A small, neutral serine sits among aspartates and glutamates near the start of a helix in the target, an enamine/imine deaminase from Halobacteria. That helix, a second helix and the loops beside them form the site considered here.

Target sequence: MEPVTTDDAPSFTDLYSLPIGQGMIHGETLHAVQLAGDPETGEIVGDTMSEQTEQTLDNIEATLEAGGSSFDDVIKVTVYVTDLDSFDAFNDVYEQYVSEPYPVRCVVEVSNLAATAMVEVAVEAAV

Starting antibody Fv: VH: EVQLVQSGAEVKKPGSSVKVSCKASGGTFRKYYISWVRQAPGQGLEWMGVIDLLRDITNYAQKFQGRVTITADESTSTAYMELSSLRSEDTAVYYCARRPRNRSYSISWGQGTLVTVSS VL: NFMLTQPHSVSESPGKTVTISCTRSSGSITDYYVQWYQQRPGSAPTTVIYENNKRPSGVPDRFSGSIDSSSNSASLTISGLKTEDEADYYCQSFGSSLLAMVFGGGTKLTVL

Computed backbone of the complex, before any changes:
């Protein structure tokens, strides 16, 4: 297994000594999970779904690039939101990052996410 | 703190093109959106398009699609808007506006560039 | 596609309070930040409110912004009106992707 790290996304290990990696490659797949953390402080950026989605997807994009991948190589996207009523706002931002053929995707409403997060995204990408 | 300085006023003939520059000072150039907004005499603000300097992606208002081109030169910290096939209705003040990515939505405006299309 | 609707004009006396509304036609007002700009004749717009309710440095605290999710609207409130507040005011939010700026039609504020 090969860890992927970048200064262009938050490292919760470095910032807060938490046992949380940025990205991991195993075989031909890169795995990354992000929320709207500021790359330098780890604090959640924005208090709207649109703003948090932008930061979350920028963090994922930085992690993908550091692992030699891109959104064009993403196979599967798992989306956790605290309020499905804001899904259209999420989707409007999301569509600027993906292109055909689209990754498979599921969206799940959860009762809570860490800190003030409204969205968290996990991706699996080919490398 | 952030300053956007635009090129000077221009007088153009119908059918020609104009290219307006917007030089940004302060901050890291790549970490911004630069939008172009125009205002015809006595009218409101009209968004024309944007460049995402980090991802190098442009997006244009449908009204201007095919006539507007927005570009940037990182080495000079300058964005450009070119509008072609000018008509008298394109007489307006053209503004650039800058917004940081992912930090703040406080928008900085350039001083405006008057483009007059004489028919 | 959505519109931001503002009153065409408002007027009020010096020292009083005025509120300028900005109603979003579709999508939730709470999903995107709202900005407010002041524009005096012959000048570029300047930001008086960003991120719904924050003031840039140098903007007096008599300018305030708010969001009302039940009416799907934003408001700019100016208290203690001064004659120098006479200007056009535009609300602005973002379209479907944080790329397209959408402006309200503008409100002419007259201070009489």
């Amino acid at each position: 297994m090969e860890p992927v790290t970048t200064d262009d996304a938050p490292s919760f290990t470095d910032l807060y000594s938490l046992p949380i990696g940025q990205g991991m490659i195993h075989g031909e797949t890169l795995h990354a999970v992000q929320l709207a953390g500021d790359p330098e402080t780890g604090e959640i950026v924005g208090d709207t779904m649109s703003e948090q989605t932008e930061q979350t997807l920028d963090n994922i994009e930085a992690t993908l690039e550091a692992g030699g991948s891109s959104f064009d190589d993403v196979i599967k996207v798992t989306v956790y939101v605290t309020d499905l009523d804001s899904f259209d706002a999420f989707n409007d931002v999301y569509e600027q990052y993906v292109s055909e053929p689209y990754p498979v995707r599921c969206v799940v409403e959860v009762s809570n996410l860490a800190a003030t997060a409204m969205v968290e995204v996990a991706v699996e990408a080919a490398v | 703190e952030v300053q956007l300085v635009q090129s000077g006023a221009e007088v153009k003939k119908p059918g020609s093109s104009v290219k307006v520059s917007c030089k940004a000072s302060g901050g890291t150039f790549r970490k911004y959106y630069i939008s172009w907004v125009r205002q015809a005499p006595g009218q409101g603000l009209e968004w024309m398009g944007v460049i995402d300097l980090l991802r190098d992606i442009t997006n244009y208002a449908q009204k201007f699609q095919g006539r507007v081109t927005i570009t940037a030169d990182e080495s000079t910290s300058t964005a450009y808007m070119e509008l072609s096939s000018l008509r008298s209705e394109d007489t307006a003040v053209y503004y650039c506006a800058r917004r940081p990515r992912n930090r703040s939505y406080s928008i900085s405006w350039g001083q405006g560039t008057l483009v007059t299309v004489s028919s | 596609n959505f519109m931001l609707t503002q009153p065409h004009s408002v007027s009020e006396s010096p020292g009083k309070t005025v509120t300028i509304s900005c109603t979003r036609s579709s999508g939730s007002i709470t999903d995107y930040y709202v900005q407010w700009y002041q524009q005096r004749p012959g000048s570029a717009p300047t930001t008086v409110i960003y991120e719904n309710n924050k003031r840039p440095s140098g903007v007096p605290d008599r300018f305030s912004g708010s969001i009302d999710s039940s009416s799907n609207s934003a408001s700019l409130t100016i208290s203690g009106l001064k004659t120098e507040d006479e200007a056009d005011y535009y609300c602005q939010s973002f379209g479907s992707s944080l790329l397209a700026m959408v402006f309200g039609g503008g409100t002419k504020l007259t201070v009489l």

Binder residues carry the prefix VH or VL and are numbered sequentially along each chain; residues without a prefix belong to the target. All structures are computed, so every effect on binding is a prediction rather than a measurement. Each mutant is made from and compared with the baseline, the best design so far.

What happens to binding if we go with VH tyrosine 33 to valine and VL serine 97 to threonine?

Prediction: Binding gets weaker. Neither the starting design nor this mutant can be placed reliably on the target, so contacts cannot explain the difference. The start remains the baseline.

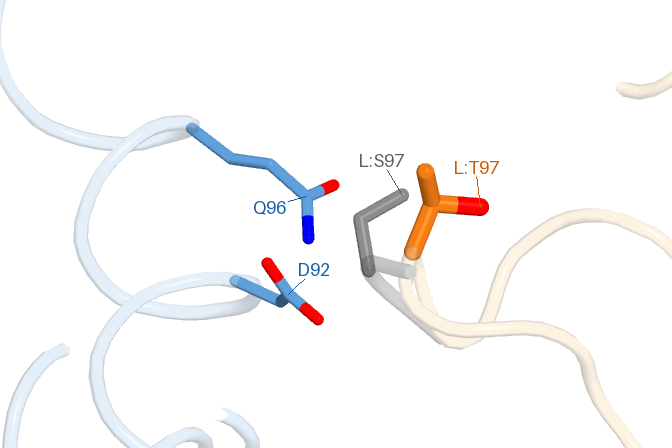
VL serine 97 to threonine, with the old side chain gray, the new one orange, and target Asp92 and Gln96 blue. Dashes in these pictures mark polar contacts in a single prediction; the description keeps to bonds found in a majority of the models.

Does changing VL aspartate 31 to serine and VL serine 97 to glutamine make the binder–target association less stable?

Prediction: Yes, association becomes less stable. Again there is no dependable model of the complex to interpret, and neither substitution is kept.

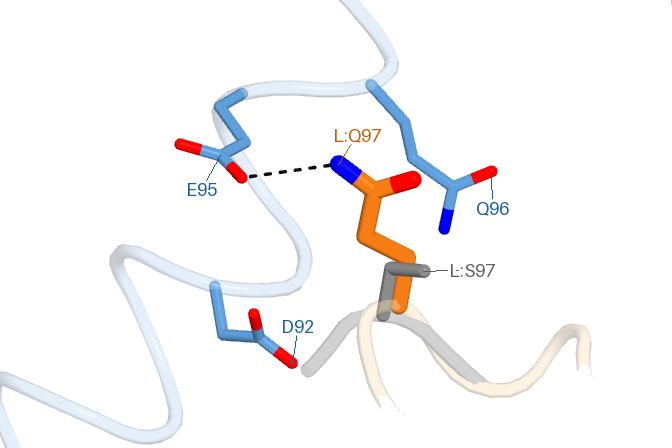
VL serine 97 to glutamine, near target Asp92, Glu95 and Gln96.

Does the VL threonine 30 to arginine mutant enhance binding to the target?

Prediction: Yes, it greatly enhances binding. The Fv now takes a well-defined position, with this CDR-L1 arginine forming a salt bridge to Asp83 in a target loop. Arginine probably supplies both the reach and the positive charge that threonine lacks. This mutant becomes the baseline.

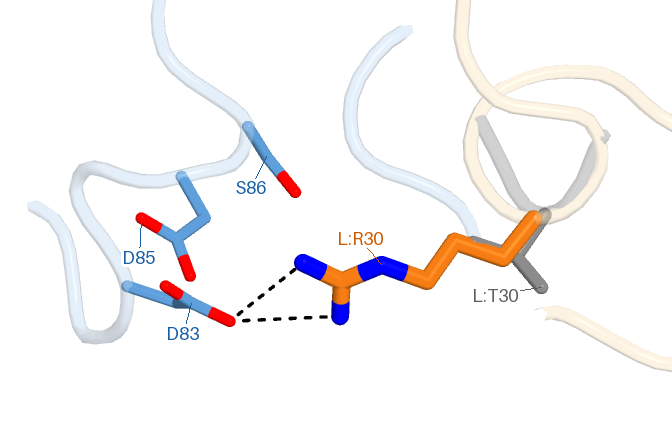
VL threonine 30 to arginine, near target Asp83, Asp85 and Ser86.

What happens to binding with VL tyrosine 32 to leucine?

Prediction: Binding gets much weaker. The tyrosine rests against Ser50 and Ala89 and hydrogen-bonds to Asp92, whereas leucine, with no ring or hydroxyl, only grazes Thr48, Ser50 and Glu51. VL Ser96 gains contacts, but VL Arg30 loses its salt bridge and VL Asp31 loses hydrogen bonds, suggesting that the tyrosine helps seat all of CDR-L1.

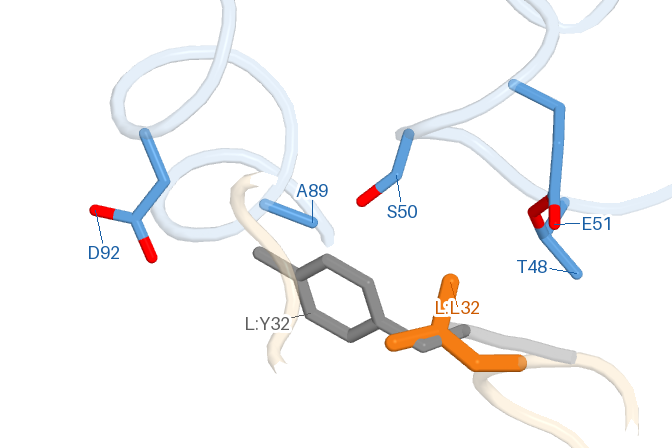
VL tyrosine 32 to leucine, near target Ser50, Ala89 and Asp92.

Does VL aspartate 31 to glycine make the association less stable?

Prediction: Yes, far less stable. The aspartate lies against Ser86 and Ala89 and hydrogen-bonds to Ser86, while its backbone bonds to Ser50. With glycine, the Fv's placement becomes uncertain, perhaps because removing the side chain both costs contacts and loosens the loop.

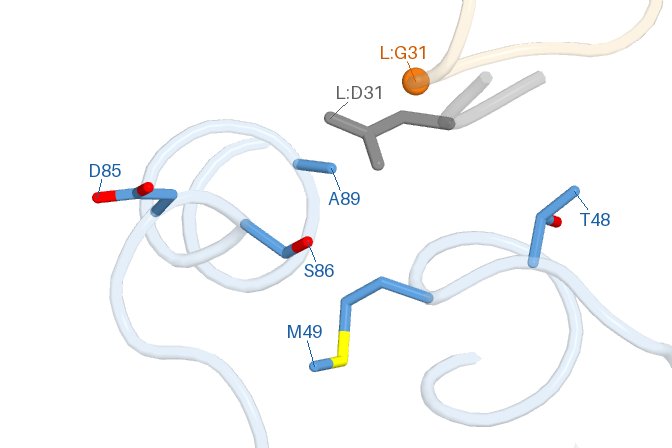
VL aspartate 31 to glycine, near target Met49, Ser86 and Ala89.

Does the VH leucine 54 to isoleucine mutant enhance binding?

Prediction: No, it reduces binding. This CDR-H2 leucine only brushes Asp58, and isoleucine makes no lasting contact. So small a difference does not readily explain the result.

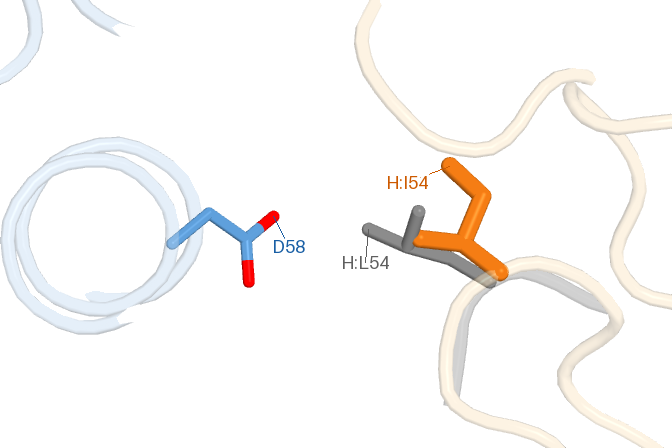
VH leucine 54 to isoleucine, near target Asp58.

What happens to binding if we pair VH arginine 101 to lysine with VL leucine 98 to isoleucine?

Prediction: Binding gets much weaker. In CDR-H3, the arginine forms a salt bridge with Asp58 and a hydrogen bond with Tyr97; in CDR-L3, the leucine lies across Ser50, Glu51 and Glu54. The mutant has no clear binding position. Preserving charge and hydrophobicity is apparently not enough, though either substitution could be responsible.

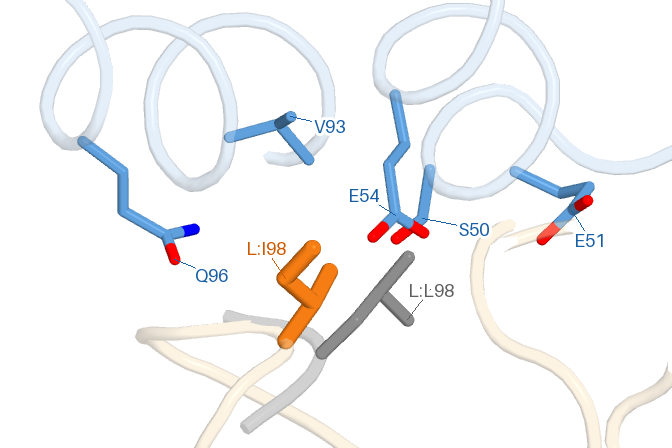
VL leucine 98 to isoleucine, near target Ser50, Glu51 and Glu54.

Do VL arginine 30 to tyrosine and VL tyrosine 32 to histidine make the association less stable?

Prediction: Yes, much less stable. The complex can no longer be modeled with confidence. Tyrosine cannot replace the salt bridge to Asp83, and the shorter histidine may miss Asp92, but the two effects cannot be separated.

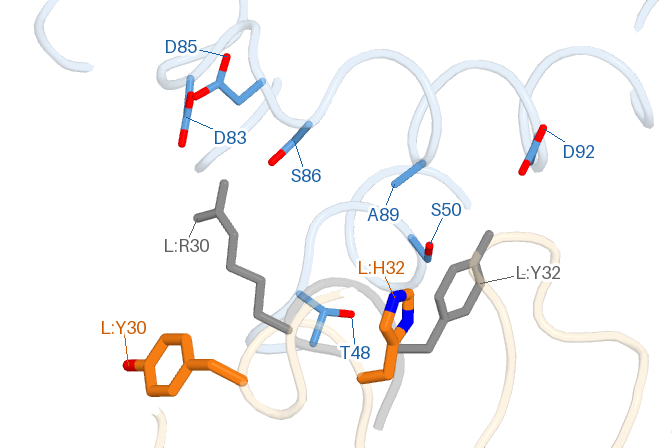
VL arginine 30 to tyrosine and VL tyrosine 32 to histidine, near target Ser50, Asp83 and Asp92.

Does the VH arginine 101 to histidine mutant enhance binding?

Prediction: No, it sharply reduces binding. This substitution alone leaves the Fv without a reliable placement. Histidine is shorter and mostly uncharged, so it probably cannot link Asp58 and Tyr97 as arginine does.

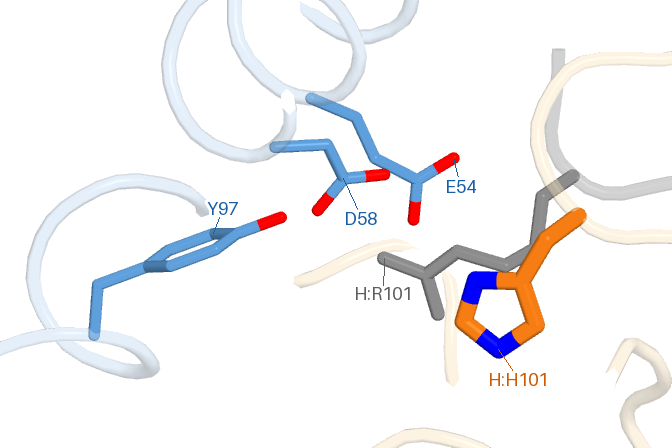
VH arginine 101 to histidine, near target Glu54, Asp58 and Tyr97.

What happens to binding if we go with VH asparagine 102 to serine and VL serine 97 to glycine?

Prediction: It improves greatly. VH position 102 gives up its hydrogen bond and packing with Gln55, keeping only glancing contact with that residue and Val45. VL position 97 trades packing against Gln96 for a backbone hydrogen bond to Asp92. The contacts point toward the glycine, although this pair alone cannot establish that. Both substitutions enter the baseline.

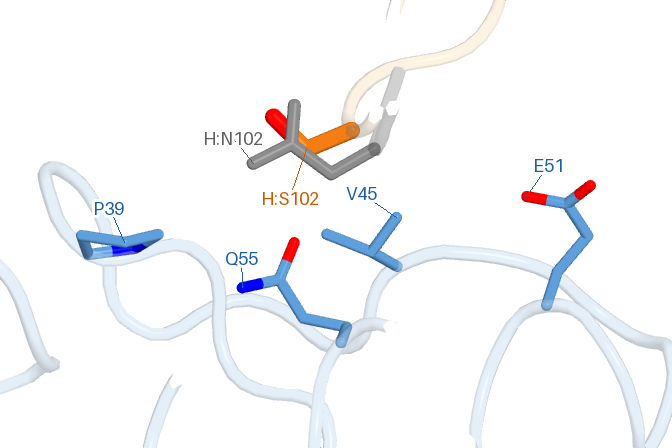
VH asparagine 102 to serine, near target Val45, Glu51 and Gln55.

Do VH arginine 101 to tyrosine and VH serine 102 to threonine make the association less stable?

Prediction: Yes, far less stable. Tyrosine merely skims Glu54 and Asp58, losing arginine's salt bridge and its bond to Tyr97, while threonine, like serine, hardly reaches Gln55. VH Arg55 picks up Asp58 but releases the Gln96 backbone, and VH Tyr33 stops packing against Glu54. Given the histidine result, losing the arginine is the likelier cause.

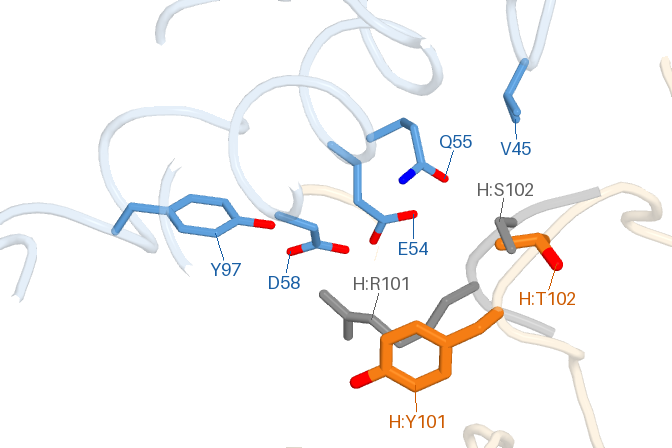
VH arginine 101 to tyrosine and VH serine 102 to threonine, near target Gln55, Asp58 and Tyr97.

Does the VL glycine 97 to serine mutant enhance binding?

Prediction: No, it greatly reduces binding. Glycine's backbone bonds to Asp92, whereas restoring serine leaves the whole complex uncertain. This reversal isolates the glycine's contribution: having no side chain may let CDR-L3 bend or approach the helix closely enough to make that bond.

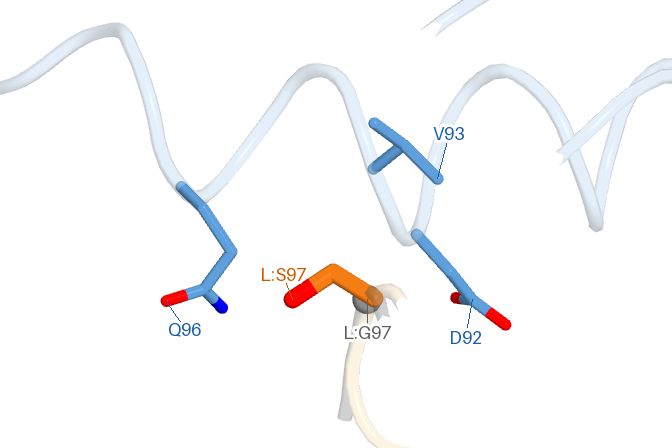
VL glycine 97 to serine, near target Asp92, Val93 and Gln96.

What happens to binding with VH serine 102 to asparagine and VH tyrosine 105 to glutamate?

Prediction: It improves. Where serine made little contact, asparagine lies against Gln55 and hydrogen-bonds to it and Asp58, plausibly thanks to its longer amide side chain. VH Arg101 gains packing against Glu54, while VH Arg99 loses its salt bridge there. Neither side chain at VH position 105 touches the target consistently, but an indirect contribution remains possible. Both substitutions join the baseline.

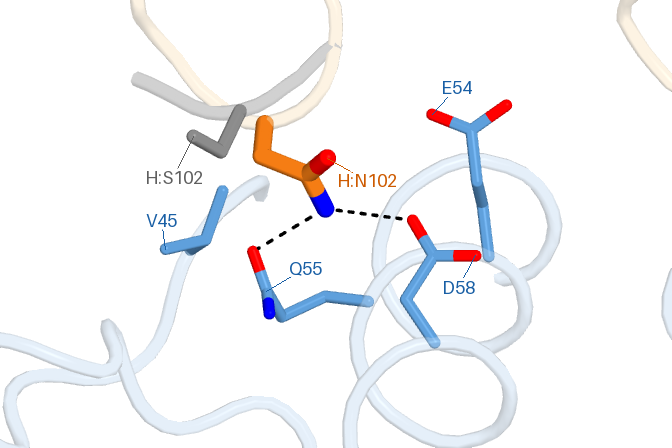
VH serine 102 to asparagine, near target Val45, Gln55 and Asp58.

Do VL tyrosine 32 to asparagine and VL leucine 98 to asparagine make the association less stable?

Prediction: Yes, much less stable. VL Asn32 hydrogen-bonds to Ser50 but leaves Ala89 and Asp92. VL Asn98 still touches Ser50 and bonds to Glu51, but leaves Glu54. VH Arg99 gains a salt bridge to Glu51, while VL Asp31 loses a backbone bond to Ser50 and its packing against Ser86. The new polar contacts seem a poor exchange for the lost packing.

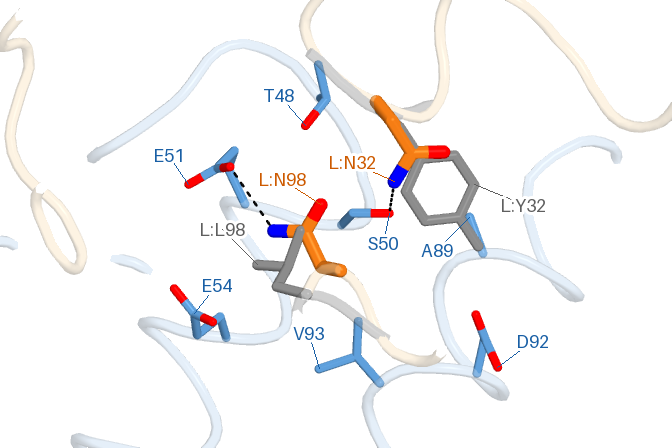
VL tyrosine 32 to asparagine and VL leucine 98 to asparagine, near target Ser50, Glu51, Glu54 and Asp92.

Which design comes out best overall?

It carries VL threonine 30 to arginine, VL serine 97 to glycine and VH tyrosine 105 to glutamate, with the original VH Asn102 restored. It is predicted to bind far better than the start, through a confidently modeled interface.

Final sequence: VH: EVQLVQSGAEVKKPGSSVKVSCKASGGTFRKYYISWVRQAPGQGLEWMGVIDLLRDITNYAQKFQGRVTITADESTSTAYMELSSLRSEDTAVYYCARRPRNRSESISWGQGTLVTVSS VL: NFMLTQPHSVSESPGKTVTISCTRSSGSIRDYYVQWYQQRPGSAPTTVIYENNKRPSGVPDRFSGSIDSSSNSASLTISGLKTEDEADYYCQSFGSGLLAMVFGGGTKLTVL

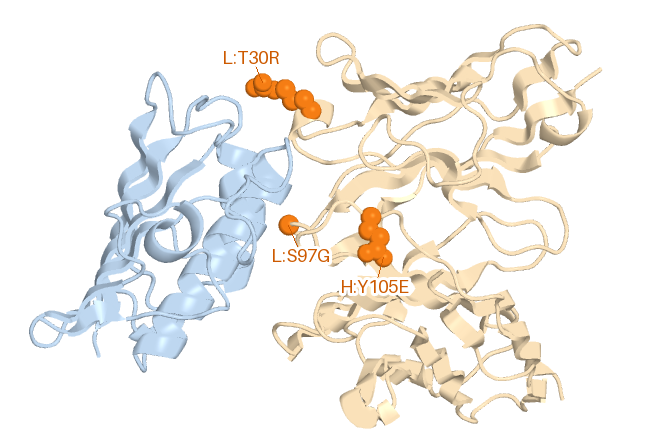
The final complex, with the target pale blue, the binder pale orange and side chains that differ from the start as orange spheres.

What does this target want from a binder?

The predictions favor arginines facing its acidic residues: VL Arg30 at Asp83 and VH Arg101 at Asp58. Around Ser50, they favor close packing by an aromatic VL Tyr32 and an aliphatic VL Leu98, with hydrogen bonds from VL Asp31. Near Asp92, they favor glycine at VL position 97, and near Gln55, an amide at VH position 102. Support for VL Leu98 and VH Asn102 comes only from paired substitutions.

In the model, VH Tyr33 at Glu54, VH Arg55 at Glu61, VL Tyr33 at Asp47 and VL Leu99 at Gln96 complete the interface, though none is tested alone.

The predictions argue against swapping the key arginines for rings, stripping the side chain from VL Asp31, adding one at VL Gly97, or trading the packing around Ser50 for small polar groups.